# Fitting a helical minibinder to a sugar isomerase

The site on this sugar isomerase from Amycolatopsis orientalis posed a problem of mixed chemistry. Its strands were largely nonpolar, while the surrounding loops combined rings, charges and backbone groups able to hydrogen bond. A 71-residue helical minibinder had to compete with water for both kinds of surface.

Target sequence: MTQAKRVAKPWGEERWLVPEGSPFGFKMIVVRKGNRTSLQYHEEKEEANLVLRGEGRLIFAETPNAPRAAYPLAPGDIVRVVPGQVHRIEATADIVLIEVSTPELDDVIRLEDDTGRKHGRIQQEHHD

Starting binder: SVEERLRETLRHALEIVIETESVRILERLLEFFDIYKKAIAGYGPALVRVVEEAKEDVRRAIEELKRRRAQ

Predicted structure:
């Protein structure tokens, strides 16, 4: 079974391109123009994202208590995130990324969220 | 098998990036695979070899795109 799972987000969408339970994660992520992901970190998950299209910025901090900085994002940019690093993508044009990761796909601690979502999996976003 | 799933996943990633028709982004995919290789190294050397094979596929795609543009 290799069919992509769609996960709707208030800021865009994810397509999970490997089955749950795989020893790794692979997603396609769209962040719509004028939207942004949660400001978040992971406790165990490590990931990398390659920007394929669009433009925006990465909000980043080394730890939850560290100063935040903004970095421009453009096609070809790679964002690497290890556990504890705080990150948020803000889209100034629709951004498309691909992400590879370790398998902890529900491992999300949201520090800020424009829609008030809690940590972890938001069940309403998972539709088959 | 896990190896077969990883191989297919990396092939799919290459297919997505090929559609950009960008040598630069294909070259970034090589770096992206190196990062991913580190993330999965703990699952054994067989998976690392699958990533190395995928990198060779990316290099071949880069050379093919360059050849087409030179004509």
């Amino acid at each position: 079974m290799t069919q992509a799972k769609r996960v709707a987000k208030p800021w865009g969408e994810e397509r999970w391109l490997v089955p749950e339970g795989s020893p790794f994660g692979f997603k396609m992520i769209v962040v719509r123009k004028g939207n942004r992901t949660s400001l978040q970190y992971h406790e165990e998950k490590e990931e990398a994202n390659l920007v394929l299209r669009g433009e925006g910025r990465l909000i980043f901090a080394e730890t939850p208590n560290a100063p935040r900085a903004a970095y421009p994002l453009a096609p070809g940019d790679i964002v690497r995130v290890v556990p504890g690093q705080v990150h948020r993508i803000e889209a100034t044009a629709d951004i498309v990324l691909i992400e590879v990761s370790t398998p902890e796909l529900d491992d999300v601690i949201r520090l800020e969220d424009d829609t008030g979502r809690k940590h972890g999996r938001i069940q309403q976003e998972h539709h088959d | 098998s896990v190896e077969e799933r990883l191989r297919e996943t990396l092939r799919h990633a290459l297919e997505i990036v090929i559609e950009t028709e960008s040598v630069r982004i294909l070259e970034r995919l090589l770096e992206f695979f190196d990062i991913y290789k580190k993330a999965i190294a703990g699952y054994g050397p067989a998976l690392v070899r699958v990533v190395e094979e995928a990198k060779e596929d990316v290099r071949r795609a880069i050379e093919e795109l360059k050849r087409r543009r030179a004509q």

Every structure and outcome here was predicted by computer, and none was tested experimentally. In each round, a script made swaps in the best binder so far, the incumbent. Residues belong to the binder unless marked as the target's.

## Round 1: T9L/I16Y

On helix 1, Thr9 lay against target Val18, Phe24 and Phe26, and Ile16 against target Met28 and Ile98. The variant ranked lower and was dropped. Leu9 traded target Val18 for Leu17, while Tyr16 lost target Ile98, suggesting that at least one larger side chain fitted less well.

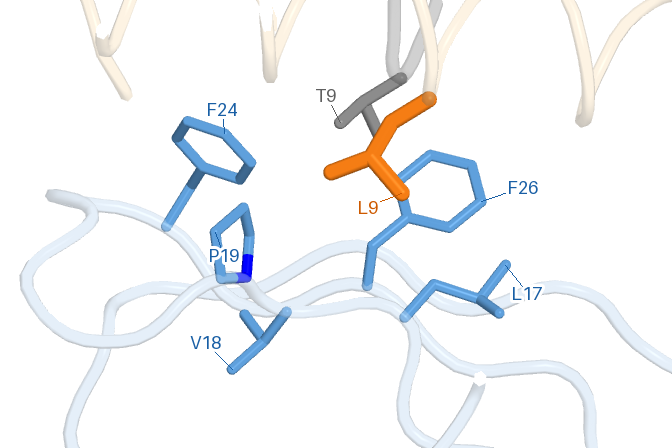
T9L beside target Val18, Phe24 and Phe26, with the old side chain gray, the new one orange and target residues blue. Each close-up shows one of several predicted models, with close polar atoms joined by dashes; a bond that most other predictions lack is treated as absent in the text.

## Round 2: T9M/R28W

Thr9 changed again, along with helix 2's Arg28, which touched target Ile78 and hydrogen bonded to the target's Gly76 backbone. Predicted binding was greatly reduced. No reliable binding arrangement emerged, and neither swap could be singled out.

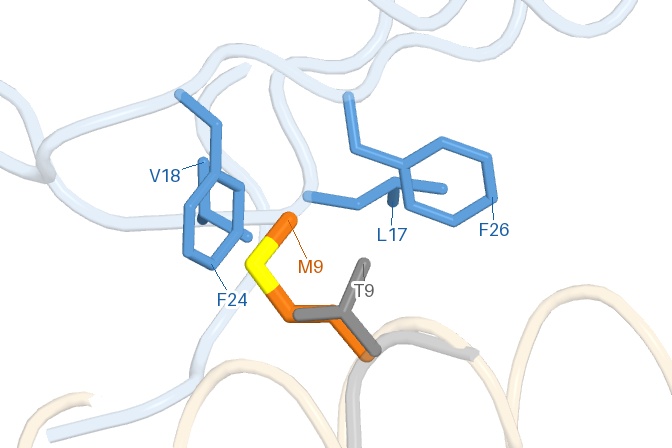
T9M overlaid on the earlier pose, near target Val18, Phe24 and Phe26.

## Round 3: I16G/I25L/R28W/F32W

Besides Ile16 and Arg28, this round replaced Ile25, which grazed the target around Leu52, and Phe32, which covered a target patch including Ala48, Leu50, Ile98 and Val100. The design ranked far lower and could not be placed confidently. Glycine may have weakened helix 1, or the tryptophans may have crowded the strands.

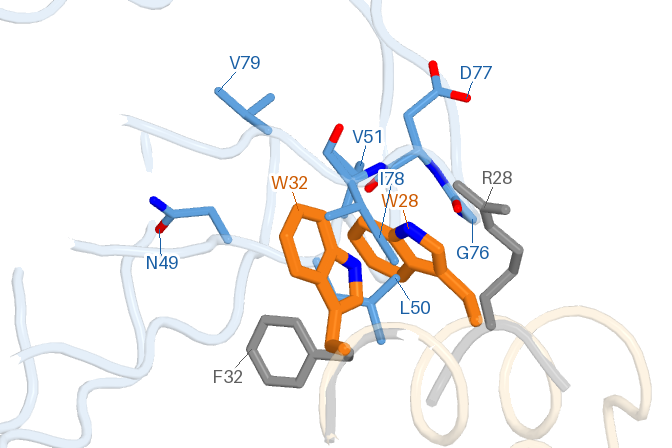
F32W and R28W overlaid on the earlier pose, near target Leu50, Gly76 and Ile78.

## Round 4: L29F

Leu29, on helix 2, rested on target Leu50. Phenylalanine reduced predicted binding. The ring kept that contact and Val17 gained target Leu52, so the contacts did not explain the decline.

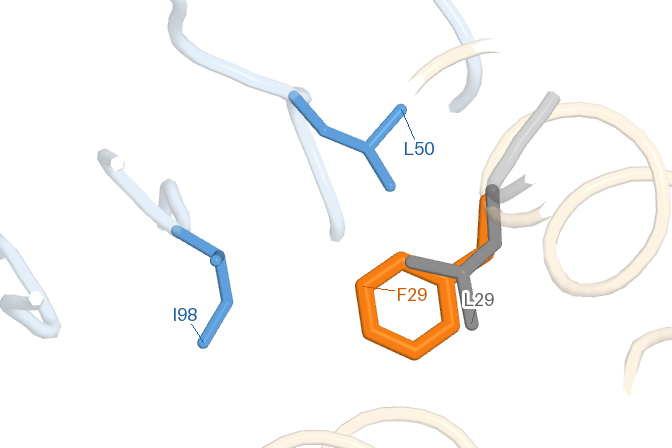
L29F beside target Leu50 and Ile98.

## Round 5: I35Y

Further along helix 2, Ile35 met target Ala48 and Arg80. This variant ranked lower. Tyr35 found no stable partner and Val2 lost target Pro23, despite gains elsewhere. The long ring probably could not use isoleucine's space.

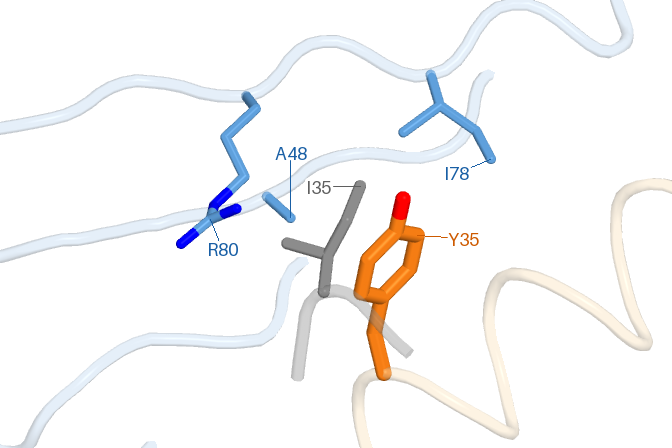
I35Y with target Ala48, Ile78 and Arg80.

## Round 6: V2F/L6S/E31V/I35N

Val2 and Leu6 touched target Pro23 and Phe24 respectively, while Glu31 met target Ile78, near Ile35's patch. Predicted binding was sharply reduced, leaving the binder's position uncertain. Polar replacements for Leu6 and Ile35 plausibly removed useful nonpolar surface.

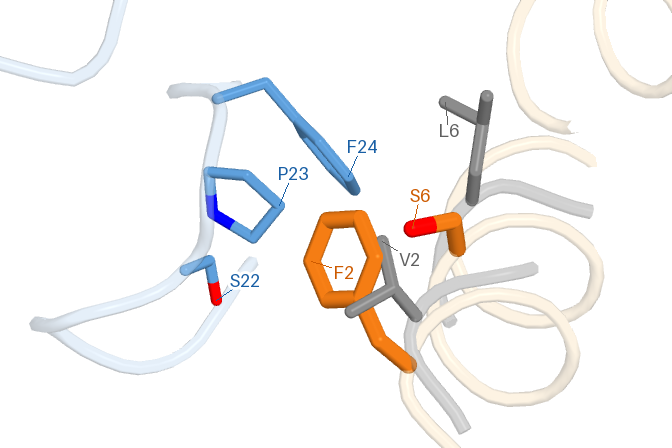
V2F and L6S overlaid on the earlier pose, near target Pro23 and Phe24.

## Round 7: F32L

Phe32 spanned the target's strands, from Ala48 through Leu50 and Ile98 through Val100. Predicted binding improved, making this the new incumbent. Leu32 kept target Ala48, Leu50 and Val100. Although it touched less, it may have settled among these aliphatic side chains more easily than a rigid ring.

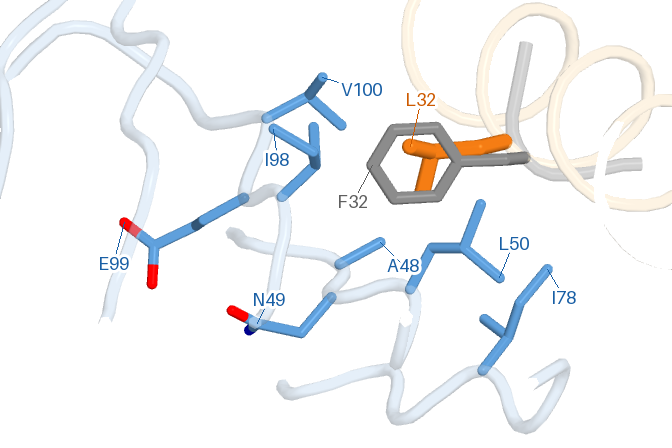
F32L against target Ala48, Leu50, Ile98 and Val100.

## Round 8: E8D/R24S/E31K/L47K

Glu8 touched target Met1, Arg24 hydrogen bonded to the target's Pro75 backbone, Glu31 met target Ile78, and Leu47 grazed target Pro23. Predicted binding was essentially unchanged, so the incumbent stayed. Asp8 and Ser24 lost steady contact, while Lys31 kept target Ile78 and Lys47 leaned on target Pro23. These positions appeared tolerant, even of charge reversal at 31.

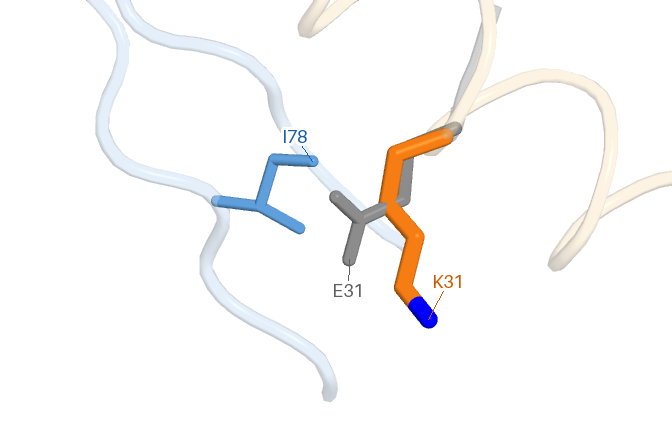
E31K beside target Ile78.

## Round 9: L29K

Leu29's partner was again target Leu50. With lysine, the design ranked far lower and had no dependable pose. Burying a charge against that nonpolar side chain was the likely cost.

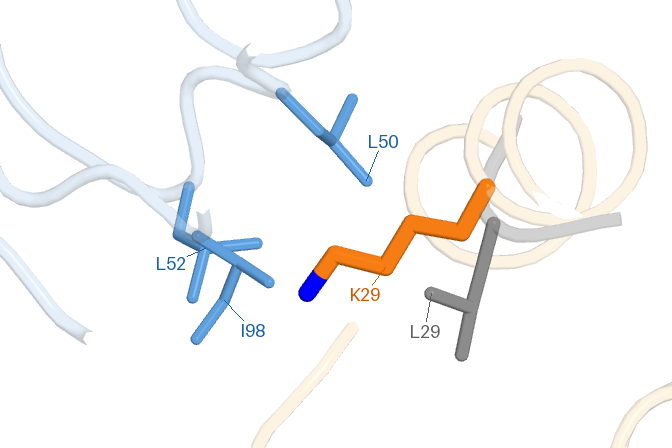
L29K overlaid on the earlier pose, near target Leu50, Leu52 and Ile98.

## Round 10: L6Q/T9S/A39V/L47V

Leu6 sat on target Phe24 and Thr9 on target Val18 and Phe26, while Ala39 and Leu47 skimmed target Thr102 and Pro23. The combination reduced predicted binding. Gln6 and Val47 both reached target Pro23 and Phe24, but Ser9 lost target Phe26 and Ile16 lost target Ile98. Thinner nonpolar coverage along helix 1 may have been responsible.

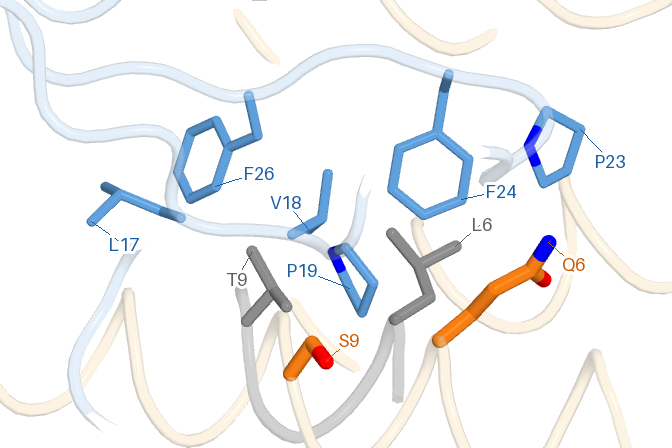
T9S and L6Q with target Val18, Pro23, Phe24 and Phe26.

## Round 11: R5Y/Y36R

Arg5 lay along target Pro19, and Tyr36 against target Phe24 and Val100. The pair ranked far lower, without a trustworthy placement. Arg36 may have brought charge onto a greasy patch, though Tyr5 could also have contributed.

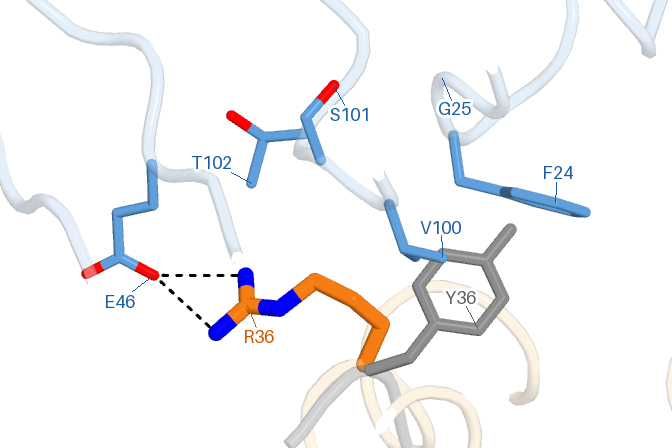
Y36R with target Phe24, Val100 and Ser101.

## Round 12: L47F

Leu47, on helix 3, only brushed target Pro23. Predicted binding stayed about the same, and the swap was not kept. Phe47 made no lasting contact, consistent with a position at the rim.

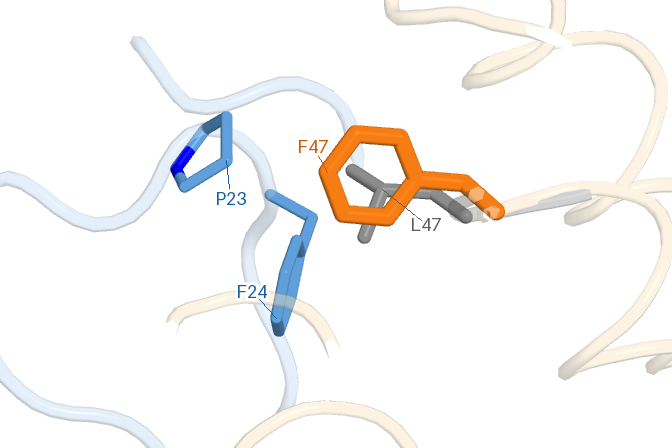
L47F near target Pro23 and Phe24.

## Round 13: V2N/R5K/T9I/L47F

L47F returned alongside swaps at Val2, which touched target Pro23, Arg5, on target Pro19, and Thr9, on target Val18 and Phe26. The design ranked higher, and all four swaps were carried forward.

Ile9 added target Pro19 and Phe24 to threonine's contacts. Lys5 stretched along the target's loop and hydrogen bonded to its Glu20 backbone, Asn2 kept target Pro23, and Phe47 now reached target Phe24. Isoleucine branches near the backbone like threonine but is wholly nonpolar, which probably suited the aromatic patch, although no single swap could be credited.

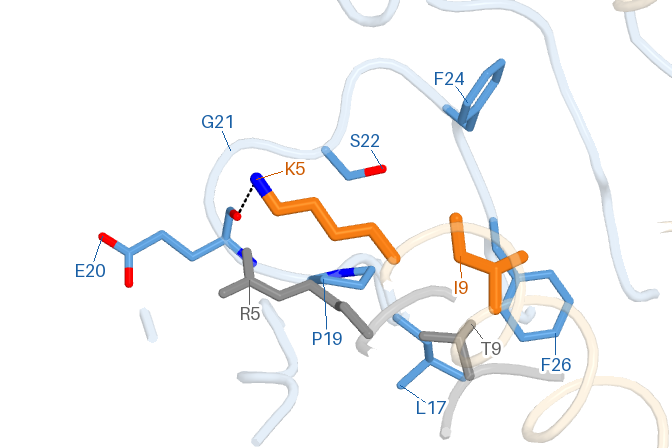
T9I and R5K with target Pro19, Glu20, Phe24 and Phe26.

## Round 14: E8L/L32R/I40V/F47Y

In the new incumbent, Glu8 hydrogen bonded to target Thr2, Leu32 covered the strands around target Leu50, and Ile40 and Phe47 touched target Phe24. Predicted binding was heavily reduced, and no convincing complex formed. Arginine in the nonpolar center was the likeliest cause, though it was not tested alone.

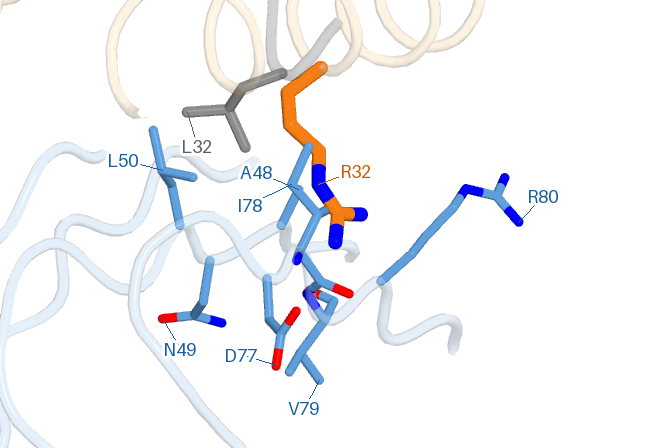
L32R overlaid on the earlier pose, near target Ala48, Leu50 and Ile78.

## Round 15: E8D/I9Y/A13Q/I35V

Glu8 bonded to target Thr2, Ile9 and Ala13 shared target Phe26, and Ile35 met target Arg80. The variant ranked far lower, and its pose shifted. Tyr9 hydrogen bonded to the target's backbone at Gln3, Lys5 and Trp16 but left its Phe24 and Phe26. Gln13 met target Leu17 and Val35 target Ala48, while Asp8 disengaged and the binder's Lys5 lost its loop hydrogen bond. Extra bulk at 9 and 13 may have displaced helix 1.

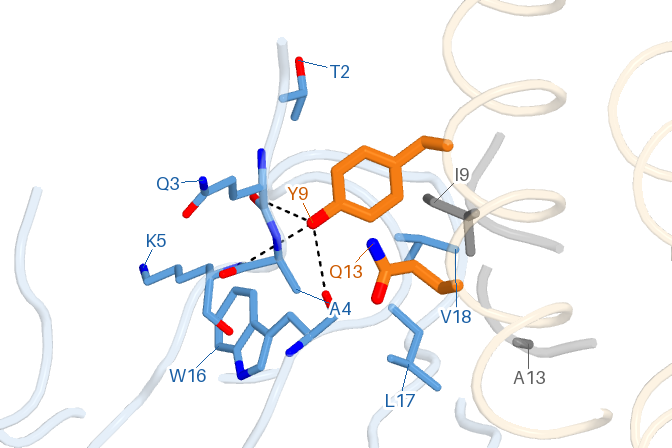
I9Y and A13Q near target Gln3, Lys5, Trp16 and Leu17, with the old binder overlaid on the new pose.

## Round 16: H12N/I25L

His12 touched target Phe26, and Ile25 target Leu52. Predicted binding improved, and both swaps were kept. Those contacts persisted, while Asn12 added target Met1 and hydrogen bonds to the target's Thr2 side chain and Thr2 and Leu17 backbones. A compact amide that both donates and accepts hydrogen bonds plausibly suited this edge, though Leu25 may also have helped.

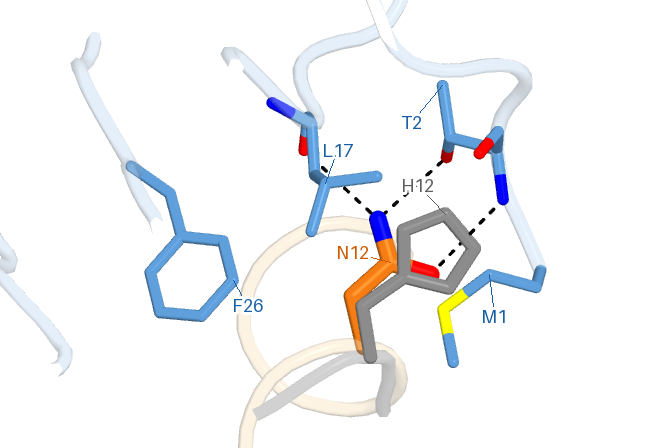
H12N with target Met1, Thr2, Leu17 and Phe26.

## What this target wants

The round 16 design was the best overall and ranked far higher than the start, carrying V2N/R5K/T9I/H12N/I25L/F32L/L47F.

Final binder: SNEEKLREILRNALEIVIETESVRLLERLLELFDIYKKAIAGYGPAFVRVVEEAKEDVRRAIEELKRRRAQ

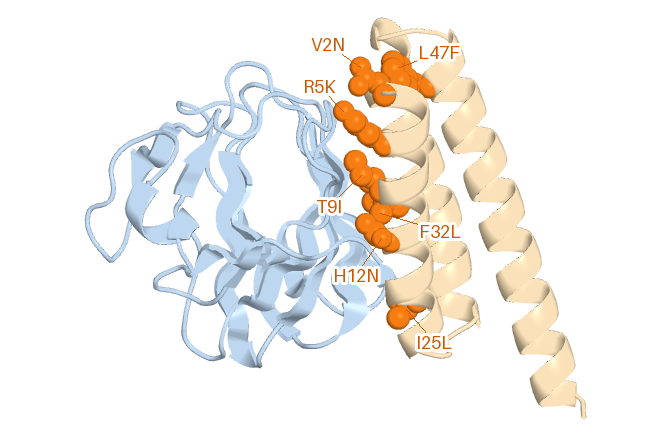
The final complex, with the target pale blue, the binder pale orange and changed side chains as orange spheres.

The predictions favored a center of medium-sized aliphatic side chains: Leu32 on the target's strands, Leu29 nearby, Ile35 against target Arg80, and Leu6, Ile9 and Ile16 around target Phe24 and Phe26. Evidence was cleanest at 29, 32 and 35, where swaps were tested alone. Small Ala13 and aromatic Tyr36 and Tyr43 completed the modelled surface.

At the edges, the favored design used polar side chains that reached the target's backbone, namely Lys5, Asn12 and Arg28. The predictions argued against lysine at 29 and the aromatic rings tried at 29, 32 and 35. Less directly, they discouraged positive charge at 32 and 36, polar residues at 6, and extra bulk at 13 or a ring at 9.